# Nanobody variants against an ATPase N-terminal domain

Target sequence: MVVGKIWRISGPLVIAENMKGAQVYEVVEVGDEALIGEIIGLEGDRAIIQVYEDTGGLTVGEKVVGTGKPLLPY

Starting nanobody (VHH): QVQLQESGGGLVQAGGSLRLSCAASGSDISKNLMGWYRQAPGKQRELVAVIYRSLIVYADSVKGRFTISRDNAKNTVYLQMDSLRPEDTAVYYCNADPDDDEQRDYWGQGTQVTVSS

A model of the two together, with the target as the first chain:
């Protein structure tokens, strides 16, 4: 289970750092409210996450928790 | 201050192609998160494509038909749209998120793409 943190919020996208071991298409819980997101790309130890709910309440430094599972079963 | 200018939209028949351009000023796009988004009437704005350093990601609905690229010398991002379909009709927006301390992103004014059958 990967636990990282929000490094940058860019519109509907969140970039999380400390995401080594995460996988593309993995569902993540974003922020203290555990908003649902999906990793859409990886760059080094950072993940680009598409968040499916409004990101307006998120702040830099909140946790990002990987679920190890894709949004849809194959 | 970052400014984005989209161009290249228009009316095109299904199966046709368009190339959108997003010229940026006030920031070096080579390090930015740059993206294209679109919004059709009555729908939420959706991701089309994003480029971040070496990473390129497309929405599933456009994979194999659209190509994002950038020209760092011209500080411009492109969206090549091929095999266009009527459901691609939308206003297309360029987005830039500079790699700086400001924690904000910037949007262009949008360019209309209309695909007729």
């Amino acid at each position: 289970m990967v636990v990282g943190k929000i490094w940058r919020i860019s519109g509907p996208l969140v970039i999380a750092e400390n995401m080594k071991g995460a996988q593309v298409y993995e569902v993540v819980e974003v922020g203290d409210e555990a908003l649902i997101g999906e990793i859409i790309g990886l760059e080094g130890d950072r993940a680009i996450i598409q968040v499916y709910e409004d990101t307006g309440g998120l702040t830099v430094g909140e946790k990002v928790v990987g679920t190890g599972k894709p949004l849809l079963p194959y | 201050q970052v400014q984005l200018q989209e161009s290249g939209g228009g009316l095109v028949q299904a199966g046709g192609s368009l190339r959108l351009s997003c010229a940026a000023s006030g920031s070096d796009i080579s390090k930015n998160l740059m993206g294209w988004y679109r919004q059709a009437p009555g729908k939420q704005r959706e991701l089309v494509a994003v480029i971040y350093r070496s990473l390129i990601v497309y929405a599933d609905s456009v994979k194999g038909r659209f190509t994002i690229s950038r020209d760092n010398a011209k500080n411009t991002v492109y969206l090549q749209m091929d095999s266009l379909r009527p459901e691609d009709t939308a206003v297309y927006y360029c987005n830039a998120d500079p790699d700086d301390d400001e924690q904000r992103d910037y949007w262009g004014q949008g360019t209309q793409v209309t695909v007729s059958s």

The target is an ATPase F1/V1/A1 complex alpha/beta subunit N-terminal domain-containing protein from an Armatimonadota bacterium, possibly a single domain of it. The site lies mostly on strands, which carry hydrophobic W7, I9, L13, I15, I40 and I48, charged R8, E43 and R46, and polar S10 and Y25. Loops contribute G11, P12 and V60.

All structures and outcomes here come from computation, with no experimental measurement. Residues are numbered sequentially along each chain, without an antibody numbering scheme. Each variant carries one replacement in the binder and is compared with the template, the best design up to that point.

## CDR3 near target G11

D105E lengthens an acidic CDR3 side chain that hydrogen-bonds to the backbone of target G11. By the model, the variant is about as likely to bind as the template, which stays. The glutamate makes the same bond, so this arrangement seems to have room for the extra length.

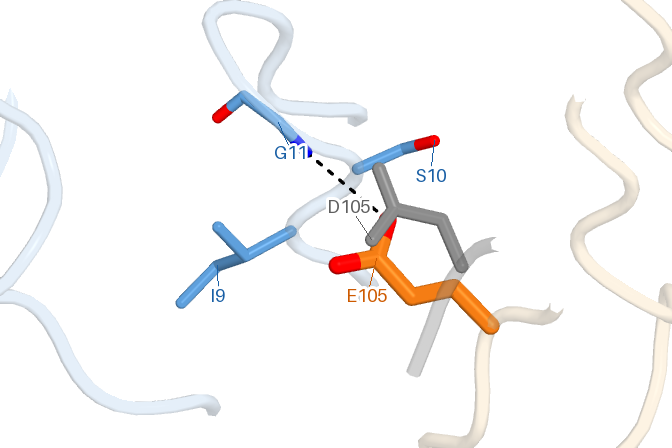
D105E near target I9, S10 and G11, with the old side chain in gray, the new one in orange and target residues in blue. Each close-up shows one of several predicted models, with close polar atoms joined by dashes; the text follows the consensus of the predictions, so the two can differ.

D105T replaces the same G11-bonded aspartate with a neutral, branched residue. The predicted chance of binding is essentially unchanged, and D105 is kept. Threonine bonds to the backbone of target I9 instead, suggesting that one polar contact can stand in for another here.

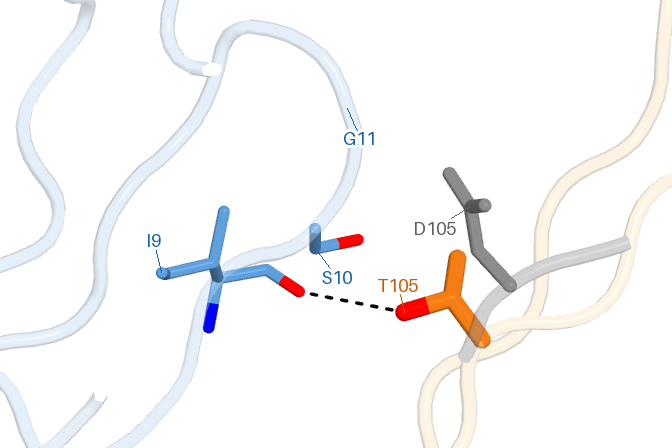
D105T beside target I9, S10 and G11.

## CDR2 along target I40 to I48

Y52I removes a CDR2 tyrosine that lies against target E43 and I48 and hydrogen-bonds to target R46. The model finds this variant less likely to bind, so the template stands. It gives no reliable placement of the binder from which to read contacts. A side chain unable to hydrogen-bond may be a poor partner for these charged neighbors.

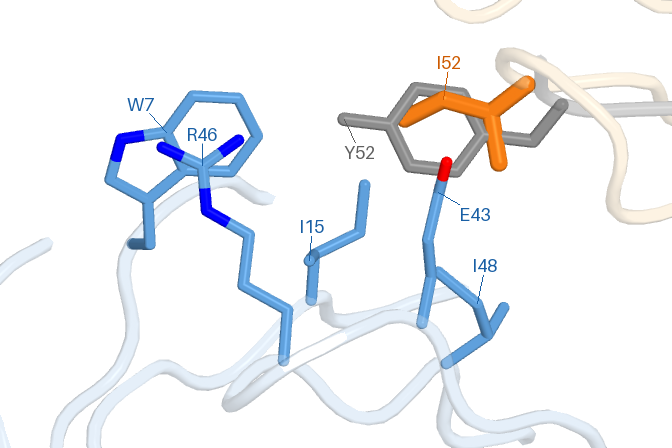
Y52I among target W7, I15, E43, R46 and I48.

V57A shortens the CDR2 valine resting on target I40. Binding becomes less likely by the model, and V57 stays. The complex is again too uncertain to inspect, but alanine plausibly leaves the hydrophobic surface of I40 poorly covered.

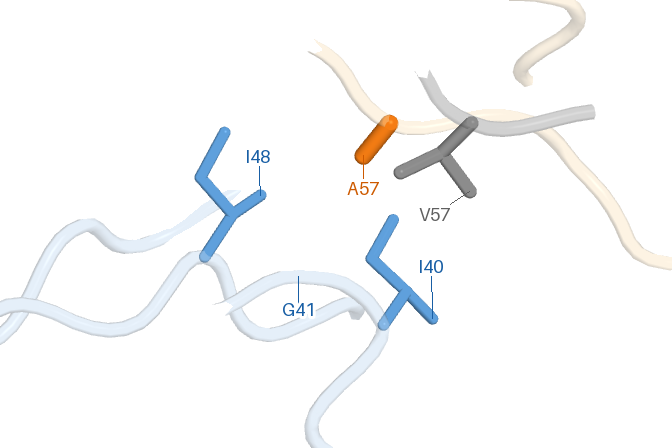
V57A near target I40, G41 and I48.

## CDR3 over target R8 and S10

D97L exchanges an aspartate for a hydrophobic residue of similar shape. The binder's D97 sits against target R8 and S10, with a salt bridge to the arginine and a hydrogen bond to the serine. This variant is more likely to bind, by the model, and becomes the template.

Leucine still touches both residues, without the polar bonds. The binder's framework Y37 gains contact with target L13, and its D105 now meets and hydrogen-bonds to target S10. Meanwhile, binder S54 loses its bond to target E43, binder Q103 its bond to the target I9 backbone, and binder L55 its contact with target I48. Burying a carboxylate costs it its surrounding water, and the salt bridge may not repay that cost. Leucine can instead lie along the hydrocarbon part of the arginine.

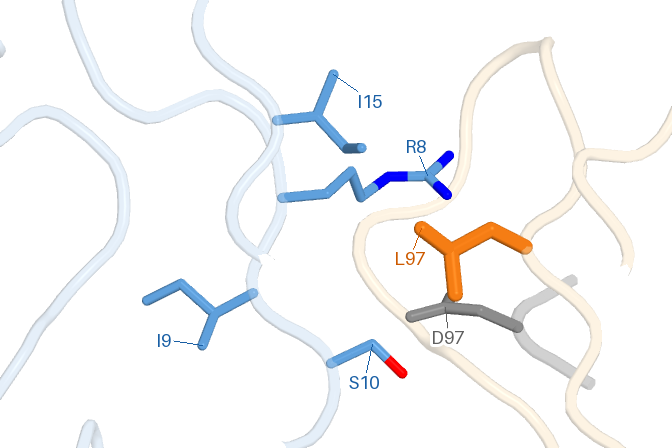
D97L with target R8, I9, S10 and I15.

## CDR1 and the surface around target I15

L33M puts a longer, more flexible side chain in place of the CDR1 leucine that touches target I48. The model sees little difference in the likelihood of binding, and the replacement is not kept. Methionine reaches target I15 as well as I48, while binder L47 meets target L13 and binder L55 regains target I48. The added contacts bring no clear benefit, perhaps because a flexible chain is costly to hold still.

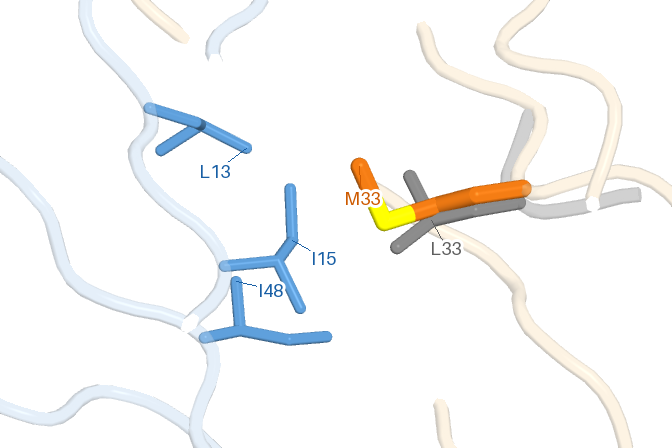
L33M near target L13, I15 and I48.

L33F swaps that leucine, still resting on target I48, for an aromatic ring. By the model, the variant is far more likely to bind, and it becomes the template, carrying F33 and L97. The ring spans target W7, I15 and I48. Binder L47 picks up target I40, and binder L55 trades target G41 for I48. A broad, rigid side chain probably fills this hydrophobic patch better than leucine or methionine, and of the three only phenylalanine reaches W7.

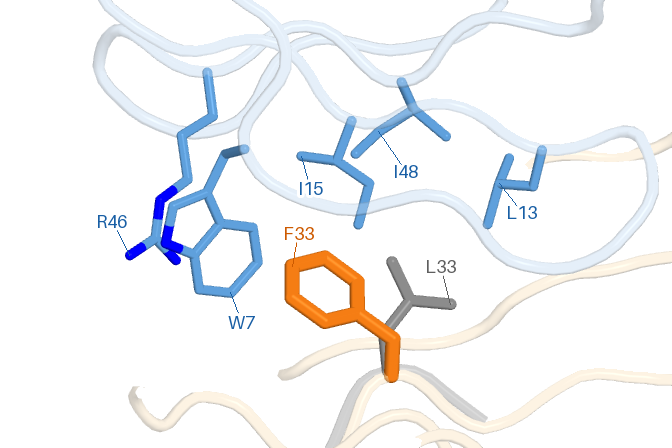
L33F among target W7, L13, I15, R46 and I48.

N32S shortens the neighboring CDR1 asparagine, which has no lasting contact with the target. The modelled likelihood of binding falls sharply, so N32 stays. Serine makes no consistent contact either, and the contacts do not explain the result. The asparagine may help shape the loop that presents F33.

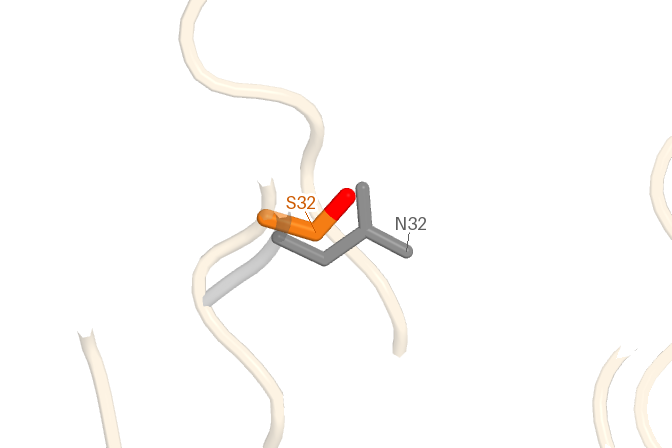
N32S, with no target residue close enough to be drawn.

## CDR3 along target W7 to S10

D105E is now made in a template where the aspartate lies against target S10 and hydrogen-bonds to it. This variant is far less likely to bind, by the model, and is set aside. Glutamate keeps the S10 contacts. Elsewhere, binder L47 leaves target I40, binder K63 loses its bond to target Y25, and binder D100 loses its backbone bond to target R8. Binder E102 gains a backbone bond to R8, and binder L55 touches target G41. The longer side chain may have to shift the binder to keep its hold on S10. A replacement that is neutral in the starting design can thus be costly once its surroundings change.

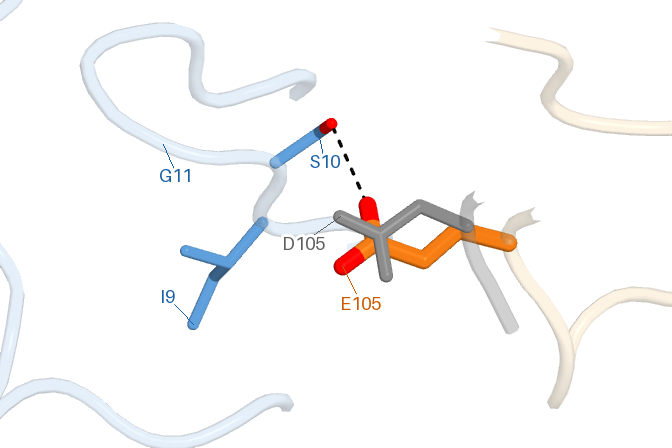
D105E beside target I9, S10 and G11.

D99S removes the charge from a CDR3 aspartate that touches target W7 and forms a salt bridge with target R46. The model rates binding as much less likely, and D99 is retained. Serine only grazes target W7 and R8. The binder's D100 also loses its salt bridge to R8, while its W107 gains contact with target G11. The D99–R46 pair probably helps hold this stretch of the loop in position.

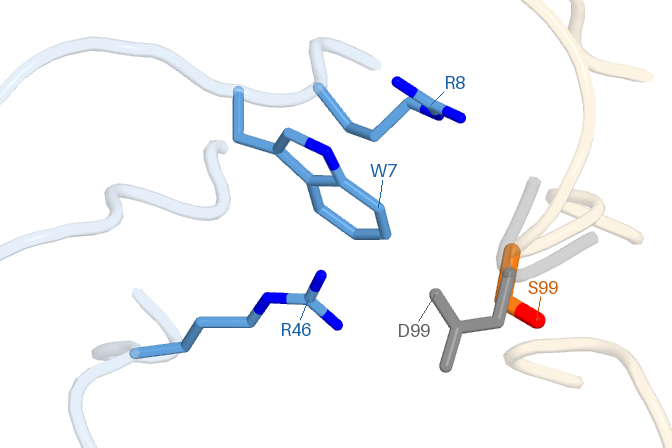
D99S with target W7, R8 and R46.

L97D returns the original aspartate in place of the leucine lying against target R8 and S10. The variant is far less likely to bind, by the model, and leucine stays. No dependable arrangement of the complex emerges. The result agrees with the earlier exchange in the opposite direction, and shows that F33 does not remove the predicted preference for leucine here.

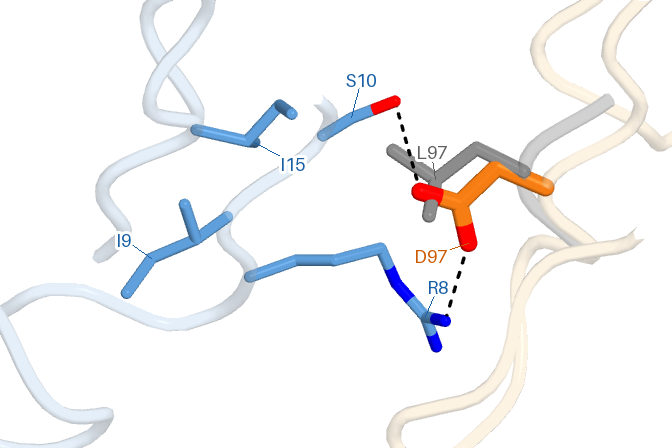
L97D near target R8, I9, S10 and I15.

## CDR2 opposite target E43

Y52N replaces the CDR2 tyrosine with a small amide. In this template the tyrosine rests against target E43, without its original contacts to target R46 and I48. Binding is more likely by the model, and the variant becomes the template, with F33, N52 and L97.

Asparagine hydrogen-bonds to E43, and binder S54 recovers its own bond to that glutamate. In CDR3, E102 gains a backbone bond to target R8, and Q103 bonds again to the backbone of target I9. A compact hydrogen-bond donor probably suits the carboxylate and lets the nearby serine approach it. That would also fit the poor showing of isoleucine, although it was tried in the starting design.

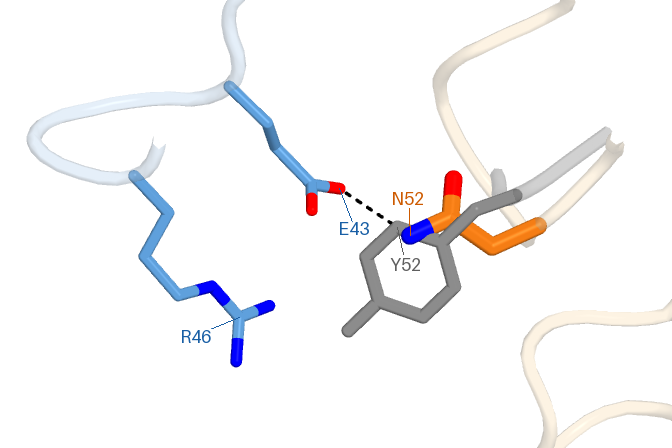
Y52N beside target E43 and R46.

## CDR3 side chains facing target R8, S10 and R46

D105F puts an aromatic ring where the aspartate touches and hydrogen-bonds to target S10. By the model, the variant is much less likely to bind, so D105 remains. The binder cannot be placed with confidence. Phenylalanine is bulky and cannot make the hydrogen bond, and the earlier glutamate result suggests that size alone may be a problem beside S10.

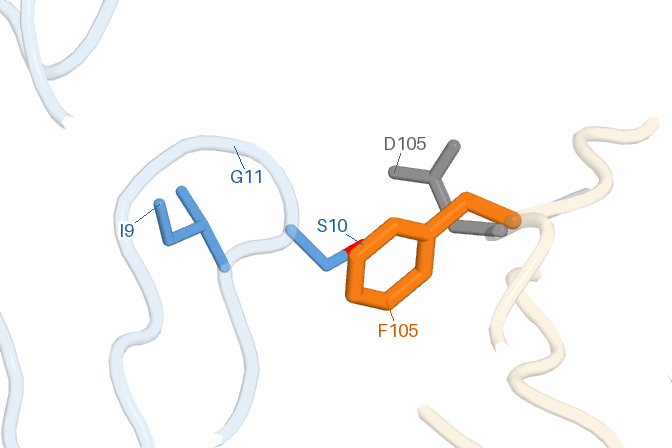
D105F laid onto the template's pose, near target I9, S10 and G11.

D99Y substitutes tyrosine for the aspartate paired with target R46. The model judges binding less likely, and the template is unchanged. Tyrosine makes only glancing contact with target W7 and R8. Binder D100 loses its salt bridge to R8, and binder Q103 its bond to the target I9 backbone. Since a small and a large neutral residue both do worse, the negative charge is probably what counts.

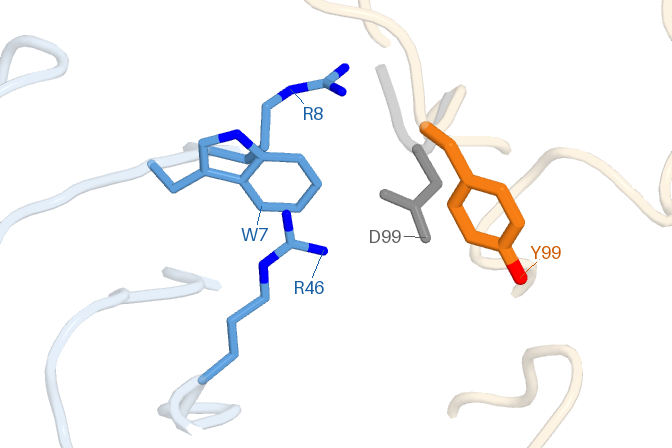
D99Y with target W7, R8 and R46.

L97Y enlarges the residue that lies against target R8 and S10. The computed chance of binding drops steeply, and L97 is kept. Tyrosine touches R8 but not S10. Binder N95 loses its hydrogen bond to S10, binder D99 its salt bridge to target R46, and binder L47 its contact with target L13. The ring may be too large for the space, pushing other binder residues off their partners.

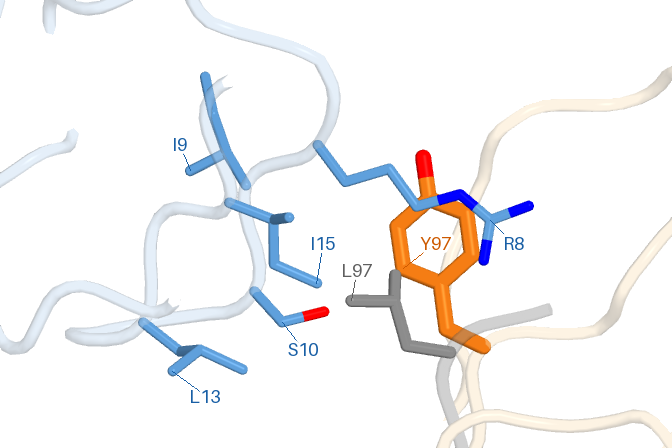
L97Y among target R8, I9, S10, L13 and I15.

E102Q neutralizes a CDR3 glutamate whose contact with target R8 is a backbone hydrogen bond. The variant is about as likely to bind as the template, by the model, and E102 stays. Glutamine only brushes R8, so neither the charge nor that bond seems to contribute much.

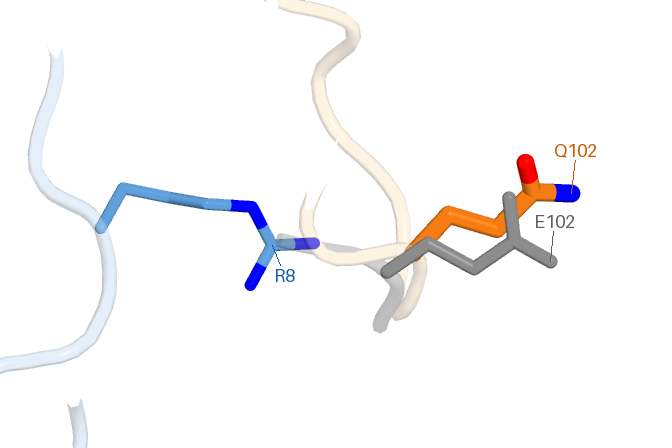
E102Q beside target R8.

## The CDR2 edge near target E43 and R46

N52K brings a positive charge to the position where asparagine hydrogen-bonds to target E43. This variant is less likely to bind, by the model, and is not adopted. Lysine forms a salt bridge with E43 but also lies near the positive target R46, and binder D99 ends up near the negative E43. Binder S54 loses its bond to E43, and binder E102 and Q103 lose theirs to target R8 and I9. The repulsion and lost bonds probably outweigh the new ion pair.

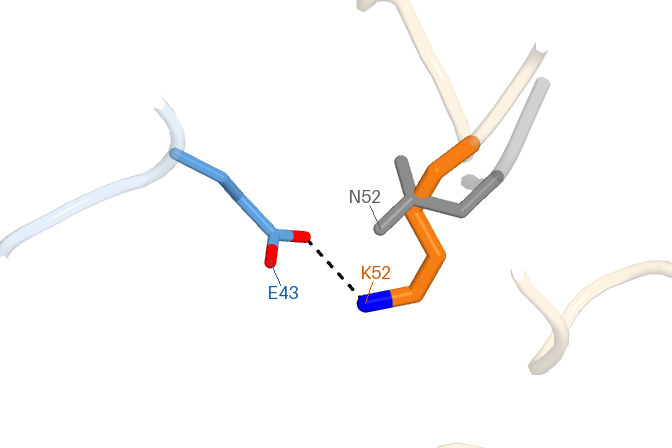
N52K next to target E43.

N52L exchanges the same E43-bonded asparagine for a nonpolar residue of similar size. The model puts the likelihood of binding below the template's, and N52 stays. Leucine rests against target E43 without bonding to it. Binder R53 gains a salt bridge to that glutamate, but binder S54 loses its hydrogen bond. As with isoleucine, the likely drawback is hydrocarbon facing a charged group.

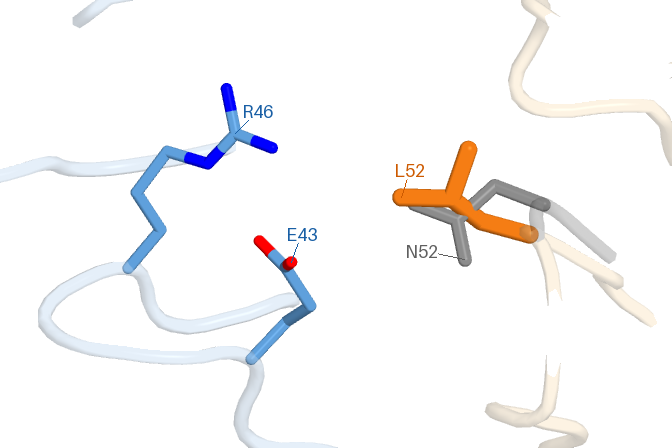
N52L with target E43 and R46.

## The resulting interface

The best design overall carries L33F, Y52N and D97L. By the model, it is far more likely to bind than the starting nanobody, though its predicted interface is only moderately confident.

Final sequence: QVQLQESGGGLVQAGGSLRLSCAASGSDISKNFMGWYRQAPGKQRELVAVINRSLIVYADSVKGRFTISRDNAKNTVYLQMDSLRPEDTAVYYCNALPDDDEQRDYWGQGTQVTVSS

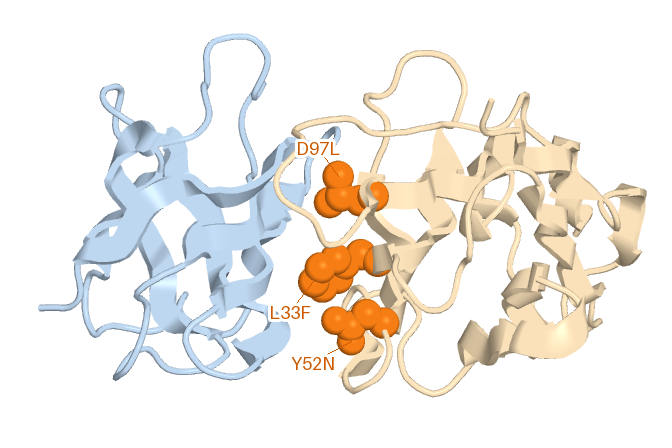
The final complex, with the target in pale blue, the binder in pale orange and the side chains that differ from the start as orange spheres.

The predictions favor hydrophobic cover matched to the space available. That means phenylalanine at binder position 33 against target W7 and I15, leucine at 97 over target R8 and S10, and valine rather than alanine at 57 against target I40. Binder Y37, L47 and L55 extend this cover across target P12, L13, I40 and I48, though none is tested by replacement.

Around that cover, the predictions favor short polar side chains: asparagine at binder position 52, sharing target E43 with binder S54, aspartate at 99 for target R46, and aspartate at 105 for target S10. The binder's N32 is worth keeping despite having no steady target contact, while the charge at 102 appears dispensable. The replacements to avoid, by the model, are aspartate or tyrosine at 97, aliphatic or positive residues at 52, neutral residues at 99, and larger side chains at 105 once it sits against target S10.